The target is a CVNH domain-containing protein from Rhodobacterales.

Target sequence: MFRLSFALLALLSFPALADVWTFNTPSGNIECSVGEGFDGSDIICSIFKRSGPSSVPQMAGCPLNRGIKVEMLHHGYVSMTCLAAGERGYGGQSVAEYGVTGNFSGITCHSSTKGLDCRNQDGHGFFLSRAVQNAW

Starting antibody Fv: VH: EVQLVESGGGVVQPGGSLRLSCAVSGFTIGDSSMHWVRQAPGKGLDWVSLIYGDGGTTYYADSVKGRFTISRDSSKNSLYLQMNSLRTEDTALYYCAKFSVFGRENQEPSKDIWGQGTMVTVSS VL: DIQMTQSPSSLSASVGDRVTITCRASQSIYSDLNWYQQKPGKAPKLLIYVASNLASGVPSRFSGSGSGTDFTLTISSLQPEDFATYYCQQAFSKPSTFGPGTKVDIK

The predicted pose of the binder on its target:
């Protein structure tokens, strides 16, 4: 698995210059990777099992039997893409227990039984659950 | 206060069975993943199994797959490890654990919680 | 599975010494590495997470560094309570794996 930190691209930096680590939601259905560098952060999350469609128009063509990958920097718009069949997430051992909030250099995420809610410093964000995959 | 208390260890012959328990207090067992980690006498730490909170999805180390079963009982807030077809190399102190590292800045301190372990000895 | 190695397997040191322990992963784990301290008869205690971050209540004499495949735990001035076995652990990929440990004894 190879992961590139978007927070470092504006400085012509390499993925090895960012601190990269991972977490899952308690169900294991959402796997996330966080990159933290000198001037901010990024997050990549994948949701694998979905029971309802995304309300994001760009995801209209993503079938329910495919997951969705979400990418967000500490500022700017959220990006969503349809996962390819068999595409891996970035999960490891760590779990964002329900009810906790994590802060990642301009990104804030809250894990709850309702889903994973992440926001950047511009007020853009995403919400991931089996039933709903939103971005704004 | 979060506490994990293991029990059910003992001495058993090769091919035998044991069931380990982990009593959980201070949080609801379905709100996180739970793990079994073992340590043979004088040896290092060896991950055994995990169970996720939602749906009960499980994973096992290759060395125990097909012989060990992790499970939980939400009404008793307890984690279990059913160990069948035990081998001498399964001799170890068995810990239950919760791993909850989330965030770097202004985050609550990391909250890895381990029990004290229960000893399993497999010998003829 | 990602294999973890540690060096040295054991060392003897005096109070006040600077101690350095290394850990190597068989493939890149970026920064998703933890360090644990374990004293005889006790469960492991988390010291360092994500390569360089001190866990709550851990004295500042402990520090961690590295990324990719090579990592270091440093104790700047060894104290009597630091005589223990130290384990690294990759938390990047399932299954999570531990190093074989480094025992630090009093000289």
């Amino acid at each position: 698995m190879f992961r590139l930190s978007f927070a470092l691209l504006a400085l012509l930096s390499f993925p090895a210059l960012a601190d990269v680590w991972t977490f899952n939601t308690p169900s294991g259905n959402i796997e996330c990777s966080v990159g933290e560098g000198f001037d901010g952060s990024d997050i990549i999350c994948s949701i694998f099992k979905r029971s309802g469609p995304s309300s994001v128009p760009q995801m209209a063509g993503c079938p329910l039997n495919r997951g969705i990958k979400v990418e967000m920097l500490h500022h700017g718009y959220v990006s969503m893409t349809c996962l390819a069949a068999g595409e891996r997430g970035y999960g490891g051992q760590s779990v964002a227990e329900y009810g906790v909030t994590g802060n990642f250099s301009g990104i804030t995420c809250h894990s709850s039984t309702k889903g994973l809610d992440c926001r950047n410093q511009d007020g853009h964000g995403f919400f991931l659950s089996r039933a709903v995959q939103n971005a704004w | 206060e979060v506490q994990l208390v293991e029990s059910g260890g003992g001495v058993v012959q090769p091919g035998g069975s044991l069931r380990l328990s982990c009593a959980v207090s201070g949080f609801t067992i379905g709100d996180s993943s739970m793990h079994w980690v073992r340590q043979a006498p004088g040896k290092g730490l060896d991950w055994v199994s995990l169970i996720y909170g939602d749906g009960g999805t499980t994973y096992y180390a290759d060395s125990v797959k097909g012989r060990f079963t992790i499970s939980r009982d939400s009404s008793k807030n307890s984690l279990y490890l059913q160990m069948n077809s035990l081998r001498t190399e399964d001799t170890a102190l068995y810990y239950c654990a919760k791993f909850s590292v989330f965030g770097r800045e202004n985050q609550e301190p990391s909250k890895d919680i381990w029990g004290q372990g229960t000893m399993v000895t497999v010998s003829s | 599975d990602i294999q973890m190695t540690q060096s040295p397997s054991s060392l003897s040191a005096s109070v006040g010494d600077r101690v350095t322990i290394t850990c190597r992963a068989s493939q890149s784990i970026y920064s998703d590495l933890n360090w644990y301290q374990q004293k005889p008869g006790k469960a492991p205690k988390l010291l360092i997470y994500v390569a360089s971050n001190l866990a709550s209540g851990v004295p500042s004499r402990f520090s961690g560094s590295g990324s990719g495949t090579d990592f270091t735990l440093t104790i700047s001035s060894l104290q009597p309570e630091d005589f223990a076995t130290y384990y690294c652990q990759q938390a990047f990929s399932k299954p999570s794996t531990f190093g074989p440990g480094t025992k630090v004894d009093i000289k």

All structures and binding effects described here, however plausible, are predictions rather than measurements.

## Round 1

Heavy-chain Gly53 (numbered sequentially along each chain) changes to Leu. This CDR-H2 glycine makes a backbone hydrogen bond with target Pro26. The predicted effect is strongly negative. No reliable bound structure emerges, so contacts cannot explain why.

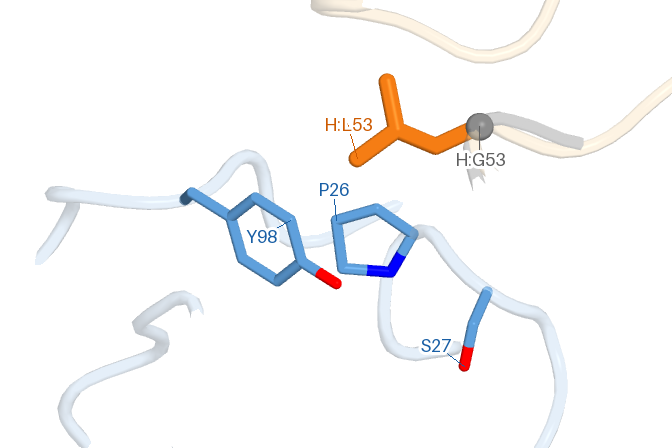
Heavy-chain Gly53 (gray) to Leu (orange), with target Pro26, Ser27 and Tyr98 (blue). Throughout, dashed lines are the polar contacts of just the one model drawn; the text goes by what most predictions agree on, which may be fewer bonds.

## Round 2

The same heavy-chain Gly53, bonded to target Pro26, changes to Arg. This is predicted to diminish binding greatly. The complex is again uncertain; the loop may have little room for a large side chain.

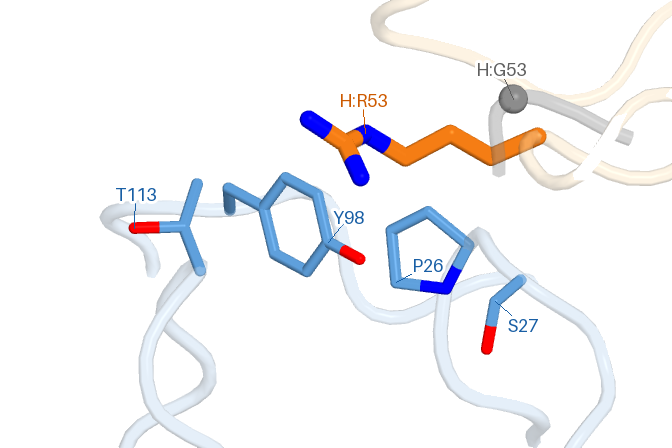
Heavy-chain Gly53 to Arg, with target Pro26, Ser27, Tyr98 and Thr113.

## Round 3

Heavy-chain Tyr52, resting against target Ser27 and Gly28, changes to Phe. The predicted effect is positive, making this the running best. The ring keeps both contacts and adds target Asn24, Pro26 and Val95, while light-chain Lys94 gains a hydrogen bond to Asn24. Losing the hydroxyl probably lets the ring settle closer.

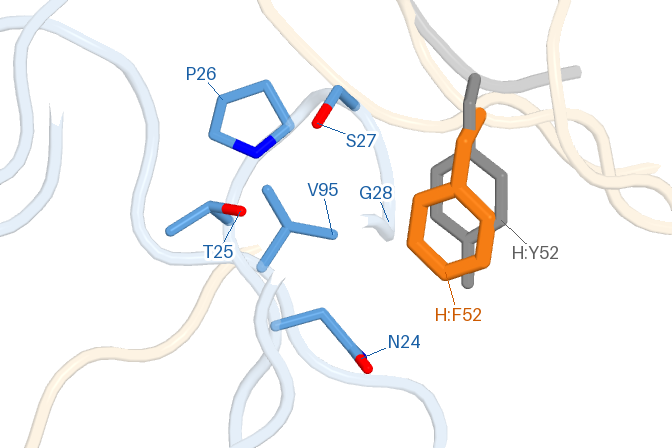
Heavy-chain Tyr52 to Phe, with target Asn24 through Gly28 and Val95.

## Round 4

Heavy-chain Asp54, which touches target Ser27, changes to Gly. Binding is predicted to diminish. Glycine only grazes Ser27, and the recent contacts with target Val95 and between light-chain Lys94 and target Asn24 disappear. Extra flexibility may unsettle CDR-H2.

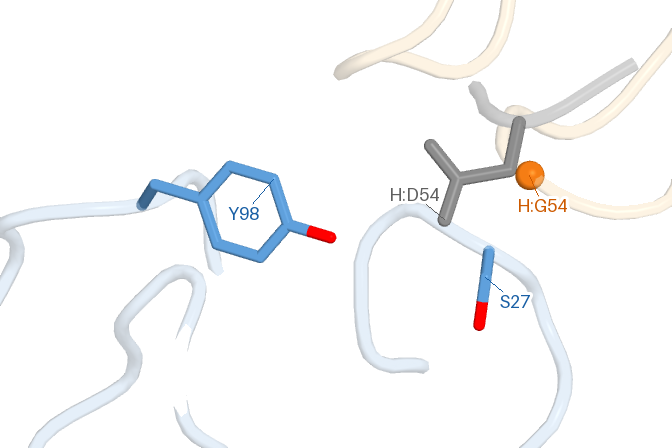
Heavy-chain Asp54 to Gly, with target Ser27 and Tyr98.

## Round 5

Heavy-chain Gly53, still bonded to target Pro26, changes to Leu, now beside Phe52. The predicted effect is negative. Leucine keeps the bond and reaches target Ser27 and Tyr98, but other heavy-chain residues lose target Val95, Thr101 and Phe104. Accommodating its bulk seems to cost packing elsewhere.

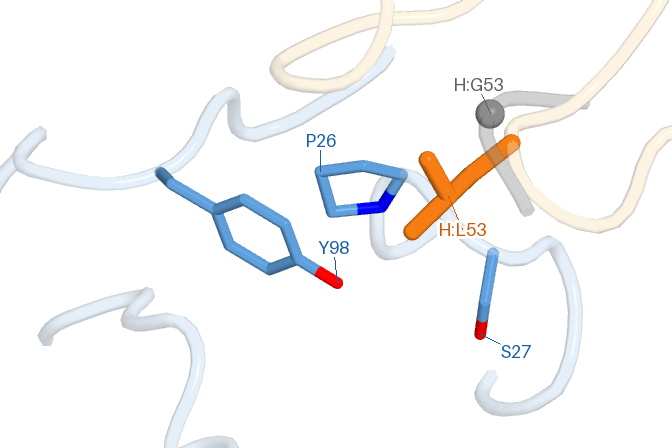
Heavy-chain Gly53 to Leu, with target Pro26, Ser27 and Tyr98.

## Round 6

Three changes come together: heavy-chain Glu105 to Asn and Glu108 to Gln in CDR-H3, and light-chain Phe92 to Tyr in CDR-L3. The old residues contact target Asn103, Val100 and Thr22, respectively. The set is predicted to boost binding and joins the running best.

Asn105 retains the backbone bond to target Asn103. Gln108 hydrogen-bonds to the target backbone at Val95 and Glu97, and Tyr92 to that at Met1. Removing negative charge near an acidic surface may also help, but no single change can be credited.

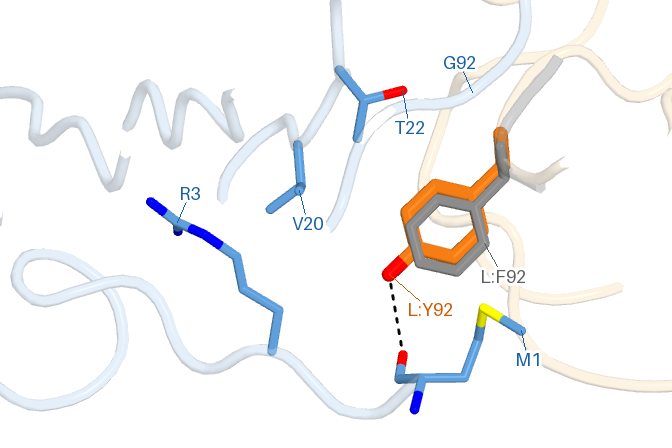
Light-chain Phe92 to Tyr, with target Met1, Arg3, Val20, Thr22 and Gly92.

## Round 7

Light-chain Asp32, lying against target Trp21 from CDR-L1, changes to Thr. The predicted effect is neutral, and Asp stays. Threonine meets target Val20 instead, while neighbouring Ser31 trades a hydrogen bond with target Asp19 for one with Val20. These shifts appear to cancel.

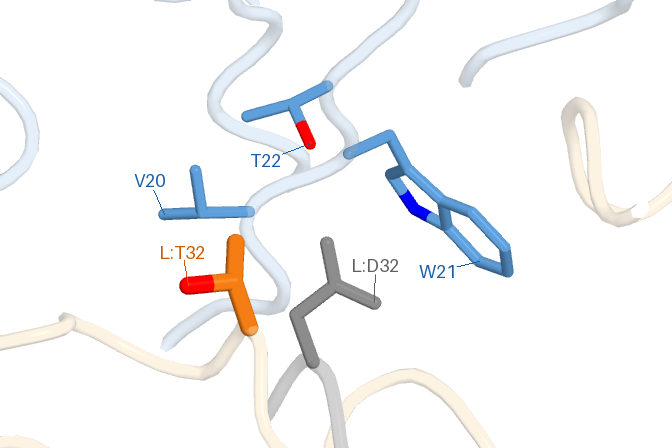
Light-chain Asp32 to Thr, with target Val20, Trp21 and Thr22.

## Round 8

Heavy-chain Phe99 in CDR-H3, whose ring leans on target Gln93, changes to Ser. The change is predicted to diminish binding. Serine finds no lasting contact, and light-chain Gln89 loses its hydrogen bond to Gln93. The ring likely helps hold that target side chain in place.

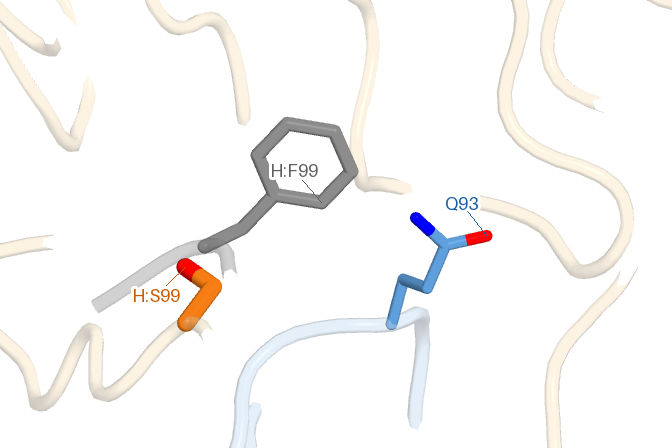
Heavy-chain Phe99 to Ser, with target Gln93.

## Round 9

Light-chain Pro95 in CDR-L3, which has no consistent target contact, changes to Thr. With a positive predicted effect, it enters the running best. Threonine only brushes target Gln93, but heavy-chain Trp47 and Leu50 now press against that glutamine, while Phe99 lets go. The benefit may be indirect, with a less rigid loop letting Gln93 reseat between the chains.

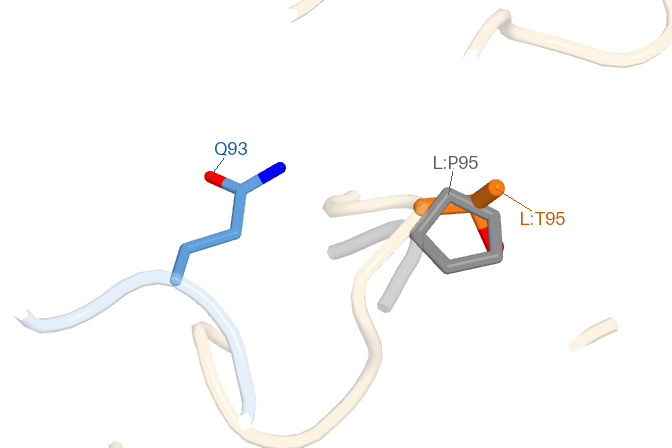
Light-chain Pro95 to Thr, with target Gln93.

## Round 10

The changes are light-chain Ser31 to Arg, Asp32 to Ser and Tyr92 to Arg. Ser31 hydrogen-bonds to target Asp19 and Val20, Asp32 to target Thr22 while touching Trp21, and Tyr92 to target Met1. Together they are predicted to diminish binding sharply.

Arg31 forms a salt bridge with target Asp19, but Ser32 loses its hold, and Arg92 turns to the backbone of target Tyr90 and Gly92. The new bonds apparently cannot replace the old, though the changes' separate effects are unknown.

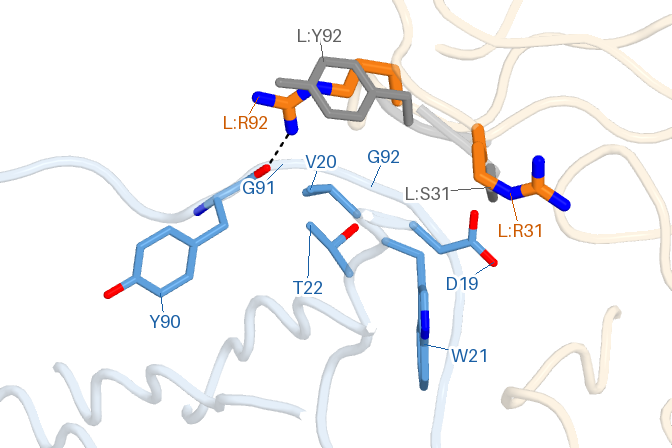
Light-chain Tyr92 to Arg and Ser31 to Arg, with target Asp19 through Thr22 and Tyr90 through Gly92.

## Round 11

Heavy-chain Asp54 to Glu and Gly103 to Ser accompany light-chain Ala91 to Ser. Asp54 skims target Ser27 and Lys49, Gly103 skims target Trp21, and Ala91 shares a backbone bond with target Gln93. Predicted binding is essentially unchanged, so the running best stands.

Glu54 remains peripheral and Ser91 keeps the bond. Ser103 meets target Trp21 and Phe104, but heavy-chain Phe102 loses Trp21, perhaps an even trade.

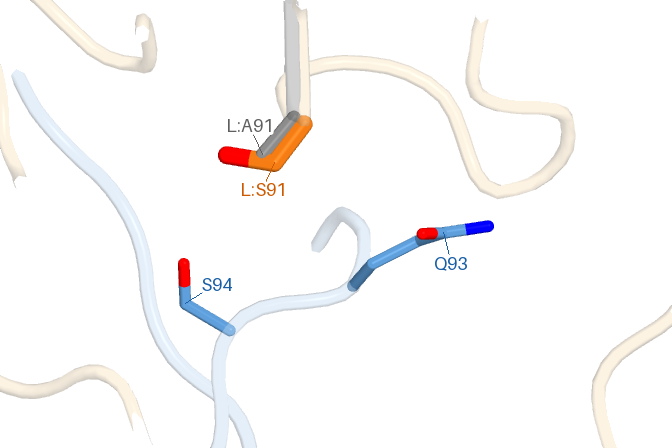
Light-chain Ala91 to Ser, with target Gln93 and Ser94.

## Round 12

Heavy-chain Gly103 to Val joins light-chain Ala91 to Tyr and Ser96 to Ala. The glycine lies near target Trp21; the other two contact target Gln93. Their combined predicted effect is negative.

Both Gln93 contacts survive, Val103 reaches target Phe104, and Tyr91 meets target Ser94. However, heavy-chain Val101 loses Ser94 and its backbone bond to target Val95. The added bulk may displace CDR-H3.

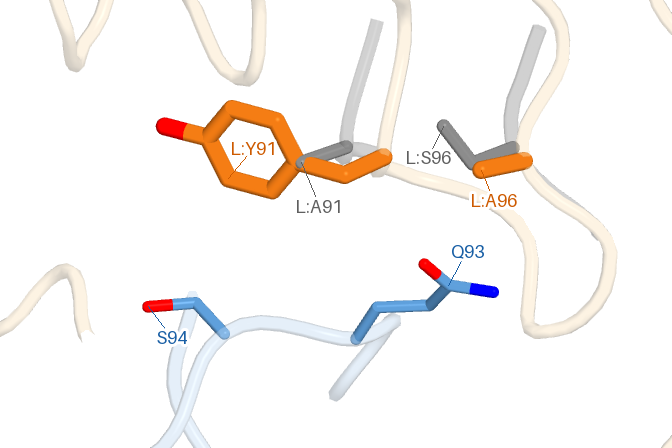
Light-chain Ala91 to Tyr and Ser96 to Ala, with target Gln93 and Ser94.

## Round 13

Light-chain Ser31, hydrogen-bonded to target Asp19 and Val20, changes to Ala. The predicted effect is neutral, and Ser stays. Alanine loses the Asp19 bond but keeps the backbone bond to Val20, suggesting the hydroxyl contributes little.

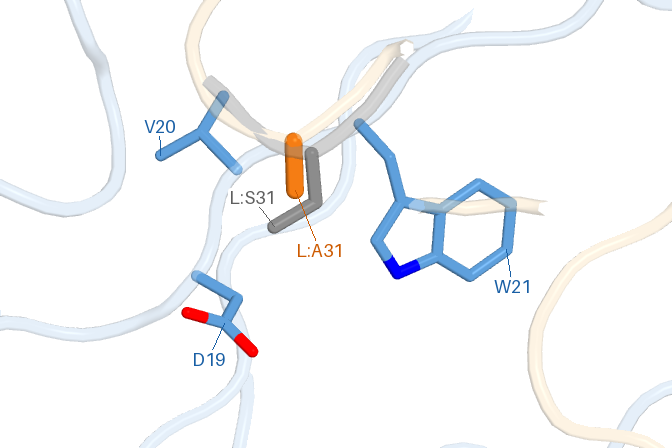
Light-chain Ser31 to Ala, with target Asp19, Val20 and Trp21.

## Round 14

Heavy-chain Leu50 in CDR-H2, nestled against target Gln93, changes to Tyr. Predicted binding diminishes greatly. Tyrosine still touches Gln93 and hydrogen-bonds to the backbone of target Gly92, but light-chain Lys94 loses its packing there. The larger ring may crowd the space between the chains.

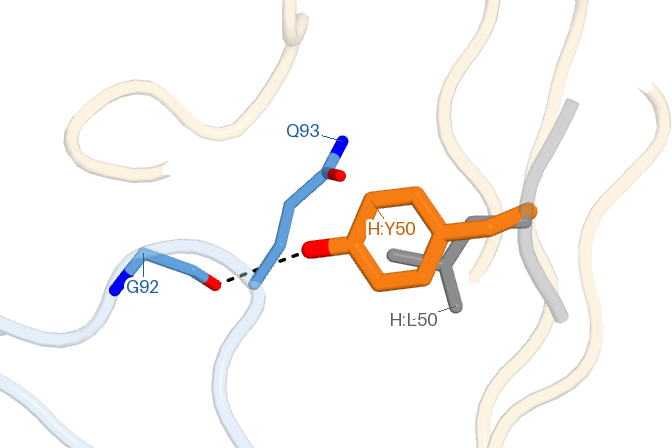
Heavy-chain Leu50 to Tyr, with target Gly92 and Gln93.

## Final design

The overall best comes from round 9 and is predicted to bind far better than the start. It carries heavy-chain Tyr52 to Phe, Glu105 to Asn and Glu108 to Gln, plus light-chain Phe92 to Tyr and Pro95 to Thr.

Final sequence: VH: EVQLVESGGGVVQPGGSLRLSCAVSGFTIGDSSMHWVRQAPGKGLDWVSLIFGDGGTTYYADSVKGRFTISRDSSKNSLYLQMNSLRTEDTALYYCAKFSVFGRNNQQPSKDIWGQGTMVTVSS VL: DIQMTQSPSSLSASVGDRVTITCRASQSIYSDLNWYQQKPGKAPKLLIYVASNLASGVPSRFSGSGSGTDFTLTISSLQPEDFATYYCQQAYSKTSTFGPGTKVDIK

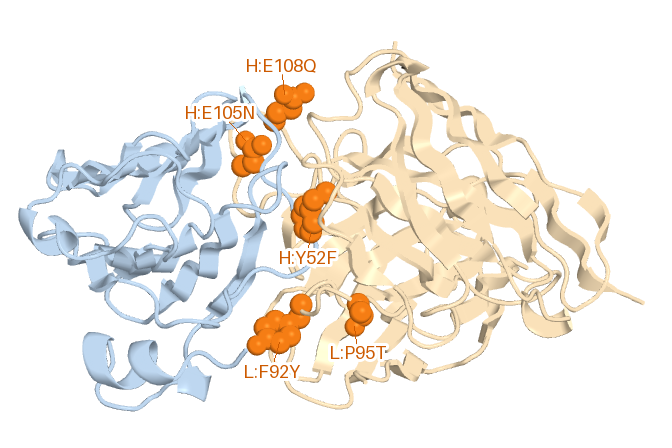
The final complex, with the target pale blue, the binder pale orange and changed side chains as orange spheres.

## What the target wants

In the modelled interface, aromatic heavy-chain Phe102 sits among target Trp21, Phe23, Ala96 and Val100. Basic residues meet the target's acids: heavy-chain Lys98 pairs with Glu97, heavy-chain Arg104 with Asp19 and Glu36, and light-chain Lys94 with Glu31. No round varies these four, so their importance is inferred from contacts.

The predictions favor Phe52, Gly53 and an acidic residue at 54 in the heavy chain. Around target Gln93, they favor hydrophobic heavy-chain Leu50 and light-chain Thr95, with Phe preferred over Ser at heavy-chain 99. Neutral amides at heavy-chain 105 and 108 with light-chain Tyr92 are favored as a set. Light-chain 31 tolerates Ala, and 32 tolerates Thr.

They disfavor large side chains at heavy-chain 53, Gly at 54 and Tyr at 50, as well as the combinations that enlarge heavy-chain 103 and light-chain 91 or flank a shortened light-chain 32 with arginines at 31 and 92. A new hydrogen bond or salt bridge is no guarantee of better predicted binding when existing contacts give way.